Mutating an Antibody Fv Against a Microscilla Helicase

The target is a helicase from Microscilla, possibly a single domain of it: MQSGGAIPVGAAWKQSFEALKAFNEEHGHFRLSKKQPRQKGLSHWVDHQRACFKKGILSTVKINLLNSIGFVWNPPKIKKTN

The starting Fv, with VH and VL each numbered sequentially, is: VH: EVQLVESGGGLVQPGGSLRLSCAASGFDLIFYAIHWVRQAPGKGLEWVGWIYLLWGTTDYADSVKGRFTISADTSKNTAYLQMNSLRAEDTAVYYCARENDGLDYWGQGTLVTVSS VL: DIQMTQSPSSLSASVGDRVTITCRASQDIGIYLAWYQQKPGKAPKLLIYSASHLQSGVPSRFSGSGSGTDFTLTISSLQPEDFATYYCQQSEDKLLTFGQGTKVEIK

Modelled complex:
Amino acid sequence: MQSGGAIPVGAAWKQSFEALKAFNEEHGHFRLSKKQPRQKGLSHWVDHQRACFKKGILSTVKINLLNSIGFVWNPPKIKKTN
Amino acid sequence: EVQLVESGGGLVQPGGSLRLSCAASGFDLIFYAIHWVRQAPGKGLEWVGWIYLLWGTTDYADSVKGRFTISADTSKNTAYLQMNSLRAEDTAVYYCARENDGLDYWGQGTLVTVSS
Amino acid sequence: DIQMTQSPSSLSASVGDRVTITCRASQDIGIYLAWYQQKPGKAPKLLIYSASHLQSGVPSRFSGSGSGTDFTLTISSLQPEDFATYYCQQSEDKLLTFGQGTKVEIK
């Protein structure tokens, strides 16, 4: 299912969504690092989407778009190495 | 609550410069595009340009390209419109607006008058 | 650039009337169209985004329809507070454009 045409979201949100989709296609997951400069902004954007989802203020269209790429709303915690 | 407040409007001579501010509260500026829209007295709405700071994206209407610059300061949660080489046709109320699928929140506007 | 043409440029109507305003794009813009209401001395207010999605807090008498080049804003039963100027706006291109406006006046 390629792009089907118009997506009812603003251009700014779409830009970030497409970056996340590309990340997932390349890496097979959504675990971005805030310590890697090229991932930091997208990692913060992802945190913001999860926060909006938890607060109930993320639109249904945006929720459906993120679900369509297999987005994980509550990722498991990563174990720290001692 | 989401609010946008423009400031910095005033009277300026042709060829002059002016900097407008758009102070945002109730949301983090970095995650939303901020648009500038102007309205000349008795006229319709005209899009001026936008910034999406997360990606460093800006674009401008042809009528202002090369003369106006949009920037933002995340530490102050404020966007700016730097207007140079002002012309009489730039006289308008200038609004800033947040994009969230449409321009869902607007400031009250600030008047810029370009006159001799 | 995408030009947006509204029809009519003005209209007179009575409270309770069904009002229809149209907006035509110079090229296919999909569903990337918004409608705004503006009263004198006030900032515009978003009514409809993405052609047909009602913004939160906007009364259900407002509706939008269309895709491609032809779009319609409908007010099913005009109220006294609906006398205003209405603008369409395309966002398909990164260079946004507004229609020229439609003034809705009391008859």

All structures, and all judgments of whether a mutation strengthens or weakens binding, are computed rather than measured.

For the VH p.Thr57Gln/p.Asn100Leu variant, the predicted strength of binding shrinks relative to the starting design. VH Thr57 originally hydrogen bonds to target Gln15, and VH Asn100 to target Lys62, but the variant cannot be placed reliably on the target. Glutamine may be too long for the first bond, and a leucine side chain cannot form the second. Either could be responsible, and the starting design remains the current lead.

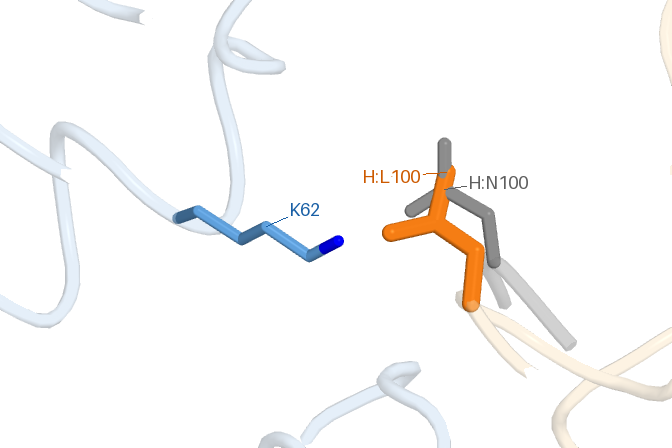
VH p.Asn100Leu beside target Lys62, with the old side chain in gray, the new one in orange and the target residue in blue. Throughout, dashed lines are the polar contacts of just the one model drawn; the description keeps to bonds found in a majority of the models.

Taken alone, VL p.Gly30Tyr is expected to bind the target less tightly than the current lead. Gly30, in CDR-L1, makes no lasting contact, and with tyrosine there the model settles on no dependable binding arrangement. The loop as it stands may not accommodate a large ring, although the contacts do not reveal the cause.

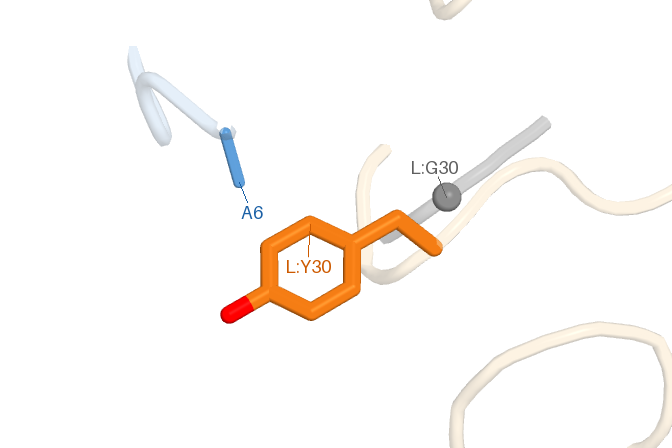
VL p.Gly30Tyr near target Ala6.

For modelled binding to the target, VH p.Phe31Leu is detrimental. Phe31, in CDR-H1, rests against His44, Trp45 and His48 on a target helix. Leucine is also hydrophobic but offers less surface, which might matter in this setting. The variant's position on the target is too uncertain to check this.

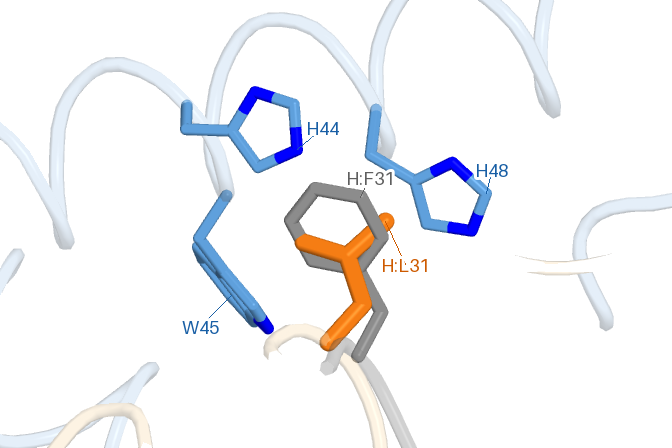
VH p.Phe31Leu with target His44, Trp45 and His48.

With VH p.Tyr52Asp, the computed strength of binding falls. This CDR-H2 tyrosine lies against target Ala12 and Gln15 and hydrogen bonds to Ser16 and the Ala12 backbone. No credible complex emerges with aspartate, which probably lacks the reach and ring surface for these tasks and brings a charge into a close-fitting site.

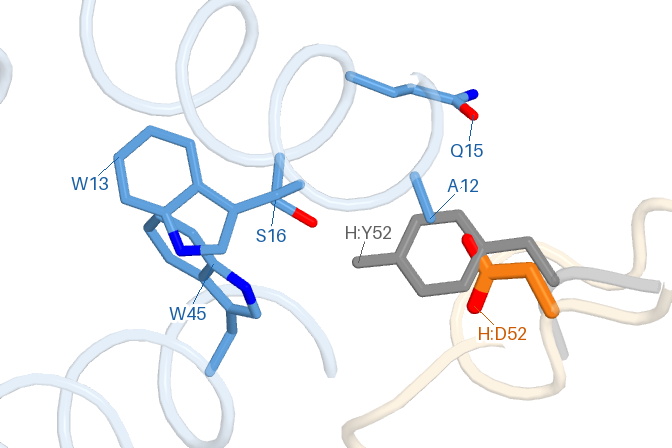
VH p.Tyr52Asp among target Ala12, Trp13, Gln15, Ser16 and Trp45.

On its own, VH p.Trp55Tyr may well bind less tightly than the current lead, according to the prediction. Trp55 spans two target helices, covering Gln15, Ser16, Ala19 and Leu42 while hydrogen bonding to Ser16. The tyrosine variant has no well-defined placement. Being aromatic is apparently not enough here, perhaps because only the indole combines this breadth with a suitably placed donor.

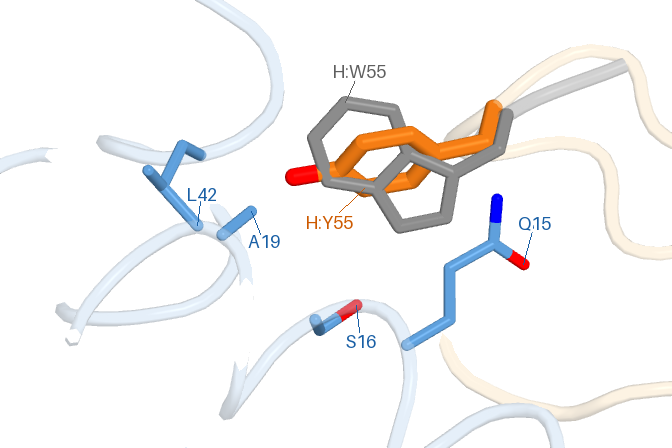
VH p.Trp55Tyr with target Gln15, Ser16, Ala19 and Leu42.

The pair VH p.Phe31Pro/p.Leu54Phe is predicted to be detrimental to binding. In the current lead both residues touch target Trp45, with Phe31 also meeting His44 and His48, and Leu54 meeting Gly41. The variant cannot be positioned with confidence. Proline may distort CDR-H1, or phenylalanine may crowd the helix at Gly41, but the effects cannot be separated.

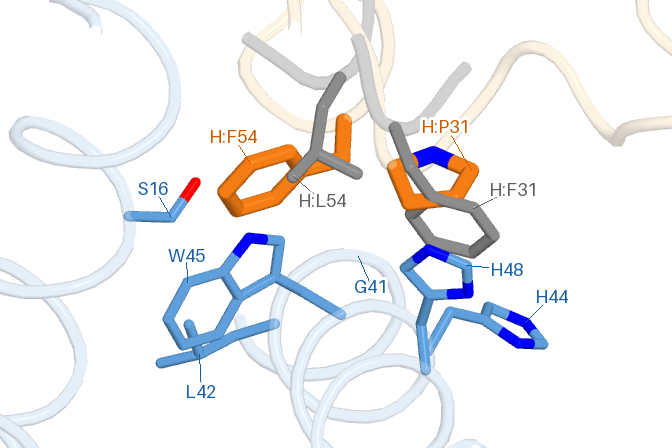
VH p.Phe31Pro/p.Leu54Phe with target Ser16, Gly41, Leu42, His44, Trp45 and His48.

For the VH p.Glu99Thr variant, predicted binding weakens. Glu99, in CDR-H3, sits against target Gly10 and hydrogen bonds to the backbone of Ala11 and Ala12. Backbone amides at the start of a helix are natural partners for a carboxylate, and the short, neutral threonine is unlikely to replace it. The model finds no reliable complex, and the starting design is still the current lead.

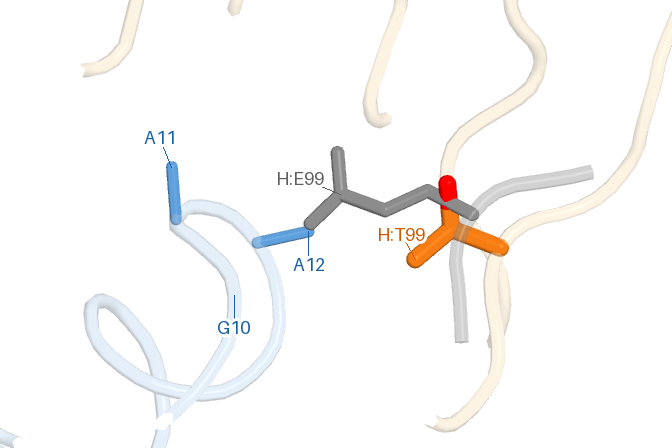
VH p.Glu99Thr beside target Gly10, Ala11 and Ala12.

As a single mutation, VL p.Tyr32Asn is expected to bind more tightly than the current lead. The tyrosine lies against target Ala6 and Ile7 and hydrogen bonds to the Ile7 backbone, whereas the asparagine only brushes the loop from Ala6 to Val9. Elsewhere, VH Asp101 gains a hydrogen bond to target Ser59 and stops packing against Val9, while VH Tyr52 and Glu99 lose their bonds to the Ala12 backbone. These contacts do not readily explain the gain, though removing a bulky ring may let the target settle differently. This variant becomes the current lead.

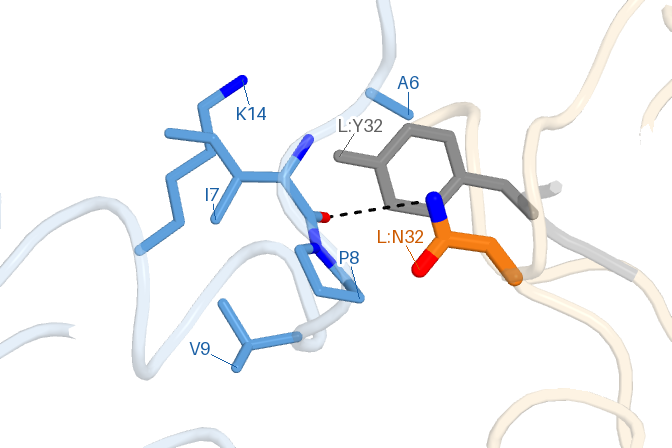
VL p.Tyr32Asn with target Ala6, Ile7, Pro8, Val9 and Lys14.

In the other chain, VH p.Tyr32Asn is detrimental to computed binding. VH Tyr32 both packs against and hydrogen bonds to target His48, and asparagine keeps no steady hold on the target. VL Asn32 picks up a hydrogen bond to the target Val9 backbone, but this evidently does not compensate.

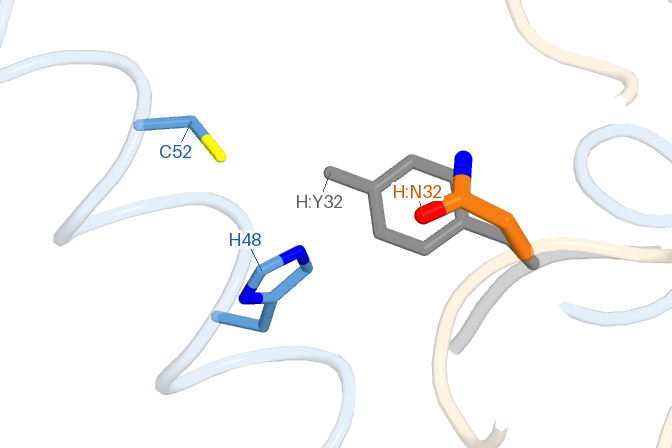
VH p.Tyr32Asn near target His48 and Cys52.

For VH p.Tyr32Gln, the predicted strength of binding declines. Glutamine is longer than asparagine, yet it only grazes target His48. Since neither amide reproduces the tyrosine's contacts, the histidine seems to favor a ring to lean on as well as a polar partner. VH Tyr32 is retained.

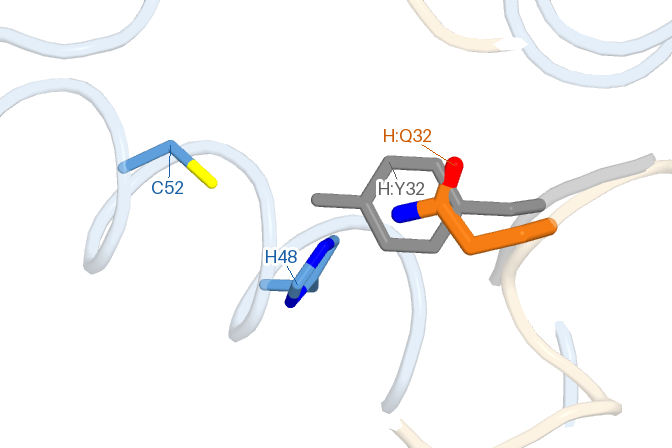
VH p.Tyr32Gln near target His48 and Cys52.

The VH p.Phe31Trp/p.Asp101Ser variant is expected to bind far less tightly than the current lead. Phe31 packs against target His44, Trp45 and His48, while Asp101 hydrogen bonds to target Ser59 and forms a salt bridge with Lys62. No trustworthy arrangement is found for the variant. Serine cannot supply the charge, and tryptophan may be too large for its site, but neither mutation can be assigned the loss alone.

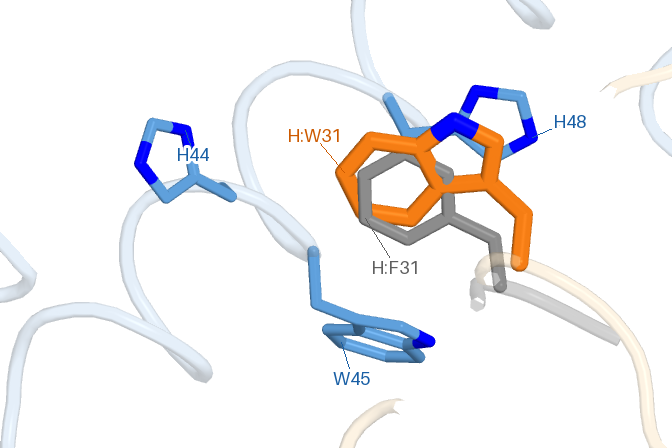
VH p.Phe31Trp with target His44, Trp45 and His48.

Introduced into the lead that now carries VL Asn32, VH p.Phe31Leu is beneficial for predicted binding. Leucine packs against target His44, Trp45 and His48 just as phenylalanine does. In addition, VH Asp28 gains a hydrogen bond to His44, and VL Asn32 comes to rest on target Pro8. The smaller side chain may let CDR-H1 approach more closely. The same mutation fares worse in the starting design, which differs only at VL position 32, so its value appears to depend on the rest of the interface. It joins the current lead.

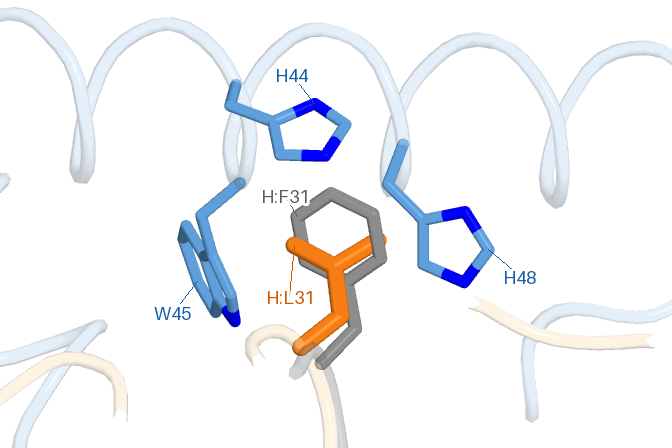
VH p.Phe31Leu against target His44, Trp45 and His48.

For VH p.Asp101Glu combined with VL p.Tyr49Gln, the modelled strength of binding drops. Glutamate keeps the hydrogen bond to target Ser59 and the salt bridge to Lys62, and it also packs against that lysine. Glutamine at VL framework position 49 loses the tyrosine's faint contact with Ser59. So small a change in contacts does not clearly account for the result, and either mutation could be the cause.

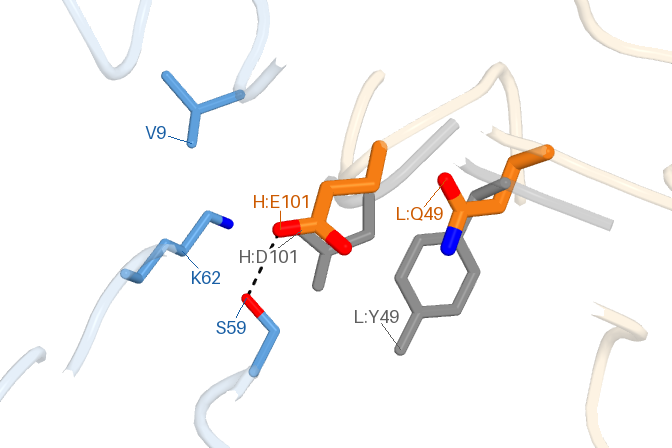
VH p.Asp101Glu and VL p.Tyr49Gln with target Val9, Ser59 and Lys62.

By itself, VH p.Tyr52Trp is predicted to bind much less tightly than the current lead. Tyr52 fits against target Ala12 and Gln15 and hydrogen bonds to Ser16, whereas the tryptophan variant has no convincing placement. Together with the aspartate result, this suggests a site that suits tyrosine's particular size and hydroxyl position.

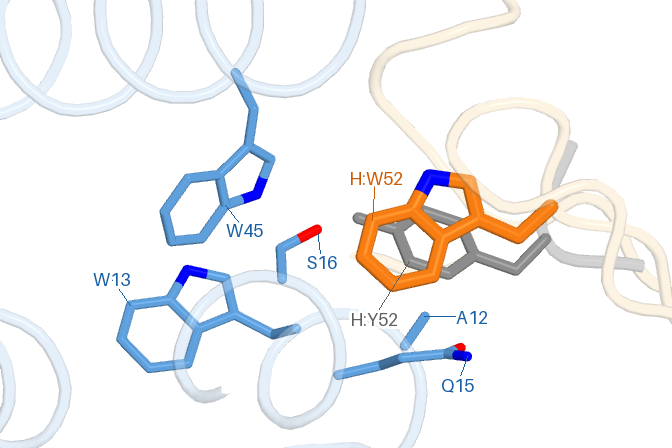
VH p.Tyr52Trp among target Ala12, Trp13, Gln15, Ser16 and Trp45.

For computed binding to the target, VL p.Gly30Tyr/p.Glu92Tyr is beneficial. Where Gly30 makes no stable contact, Tyr30 lies across target Ala6, Ile7 and Pro8. Tyr92, in CDR-L3, gives up the glutamate's marginal contact with Ala6 and forms no steady replacement. VL Asn32 gains a hydrogen bond to the target Ile7 backbone, VL Tyr49 packs against Ser59, and VH Asp101 packs against Lys62.

The new ring on this hydrophobic target loop is a plausible source of the gain, but an indirect contribution from position 92 cannot be excluded. Tyr30 is unfavorable in the starting design, so the other changes presumably matter, perhaps because Asn32 leaves room that VL Tyr32 does not. Both mutations are carried into the current lead.

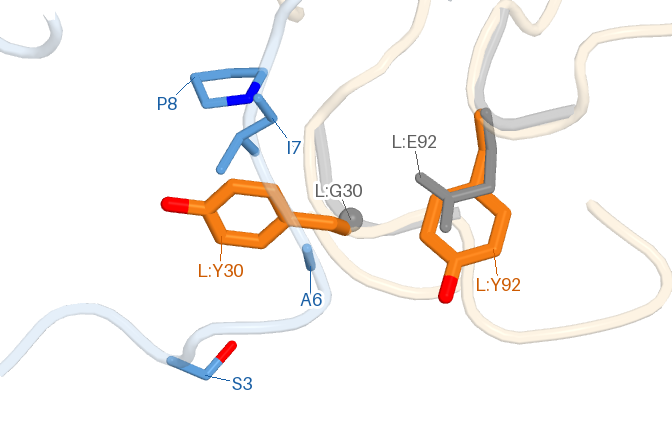
VL p.Gly30Tyr/p.Glu92Tyr with target Ser3, Ala6, Ile7 and Pro8.

For the VL p.Tyr30Gly/p.Asn32Val variant, the predicted strength of binding diminishes. Glycine gives up the packing against target Ala6, Ile7 and Pro8. Valine touches Pro8 and Val9, but its side chain cannot make the hydrogen bonds that Asn32 by now forms with the Ile7 and Val9 backbone. VL Ser50 also loses its bond to the Pro8 backbone. The result fits a loop that favors both hydrophobic cover and polar partners, though it does not divide the loss between the mutations. The current lead is kept.

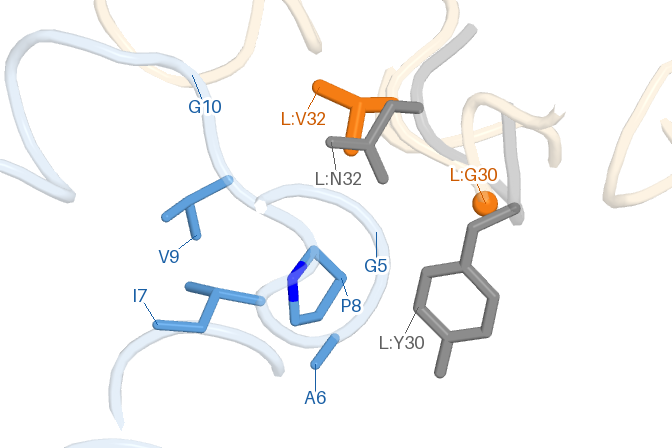
VL p.Tyr30Gly/p.Asn32Val along target Gly5, Ala6, Ile7, Pro8, Val9 and Gly10.

The best design overall carries VH p.Phe31Leu and VL p.Gly30Tyr/p.Tyr32Asn/p.Glu92Tyr. Its interface is modelled with confidence, and it is predicted to bind far better than the starting design. Its sequence is: VH: EVQLVESGGGLVQPGGSLRLSCAASGFDLILYAIHWVRQAPGKGLEWVGWIYLLWGTTDYADSVKGRFTISADTSKNTAYLQMNSLRAEDTAVYYCARENDGLDYWGQGTLVTVSS VL: DIQMTQSPSSLSASVGDRVTITCRASQDIYINLAWYQQKPGKAPKLLIYSASHLQSGVPSRFSGSGSGTDFTLTISSLQPEDFATYYCQQSYDKLLTFGQGTKVEIK

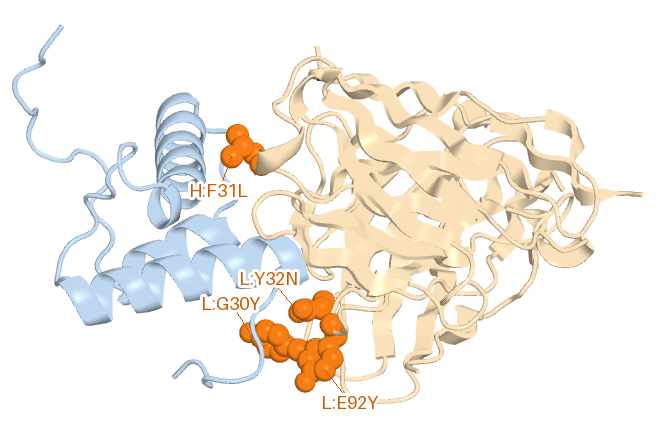
The whole final complex, with the target in pale blue, the Fv in pale orange and the side chains that differ from the start as orange spheres.

On the target loop from Ala6 to Val9, the predictions favor a ring at VL position 30 to cover the side chains, together with small polar residues, VL Asn32 and Ser50, to bond to the backbone. On the helical patch of target His44, Trp45 and His48, they favor a moderately sized hydrophobic residue, VH Leu31, once VL Asn32 is present. Beside it, VH Tyr32 gives His48 both a ring and a hydrogen bond, VH Asp28 bonds to His44, and VH Leu54 covers Gly41 and Trp45.

Around target Ala12, Gln15 and Ser16, the preference is for aromatic residues that also hydrogen bond, specifically VH Tyr52 and Trp55, supported by VH Trp50 and Thr57. At target Ser59 and Lys62, the favored design offers the short acidic VH Asp101, with VH Asn100 and VL Tyr49 alongside.

The predictions argue against amides at VH position 32, against aspartate or tryptophan at VH position 52, and against shrinking VH Trp55. Threonine in place of VH Glu99 is also disfavored, at least in the starting design. Finally, they caution against judging a mutation in only one background, since VH Leu31 and VL Tyr30 each weaken predicted binding at the start and yet belong to the best design.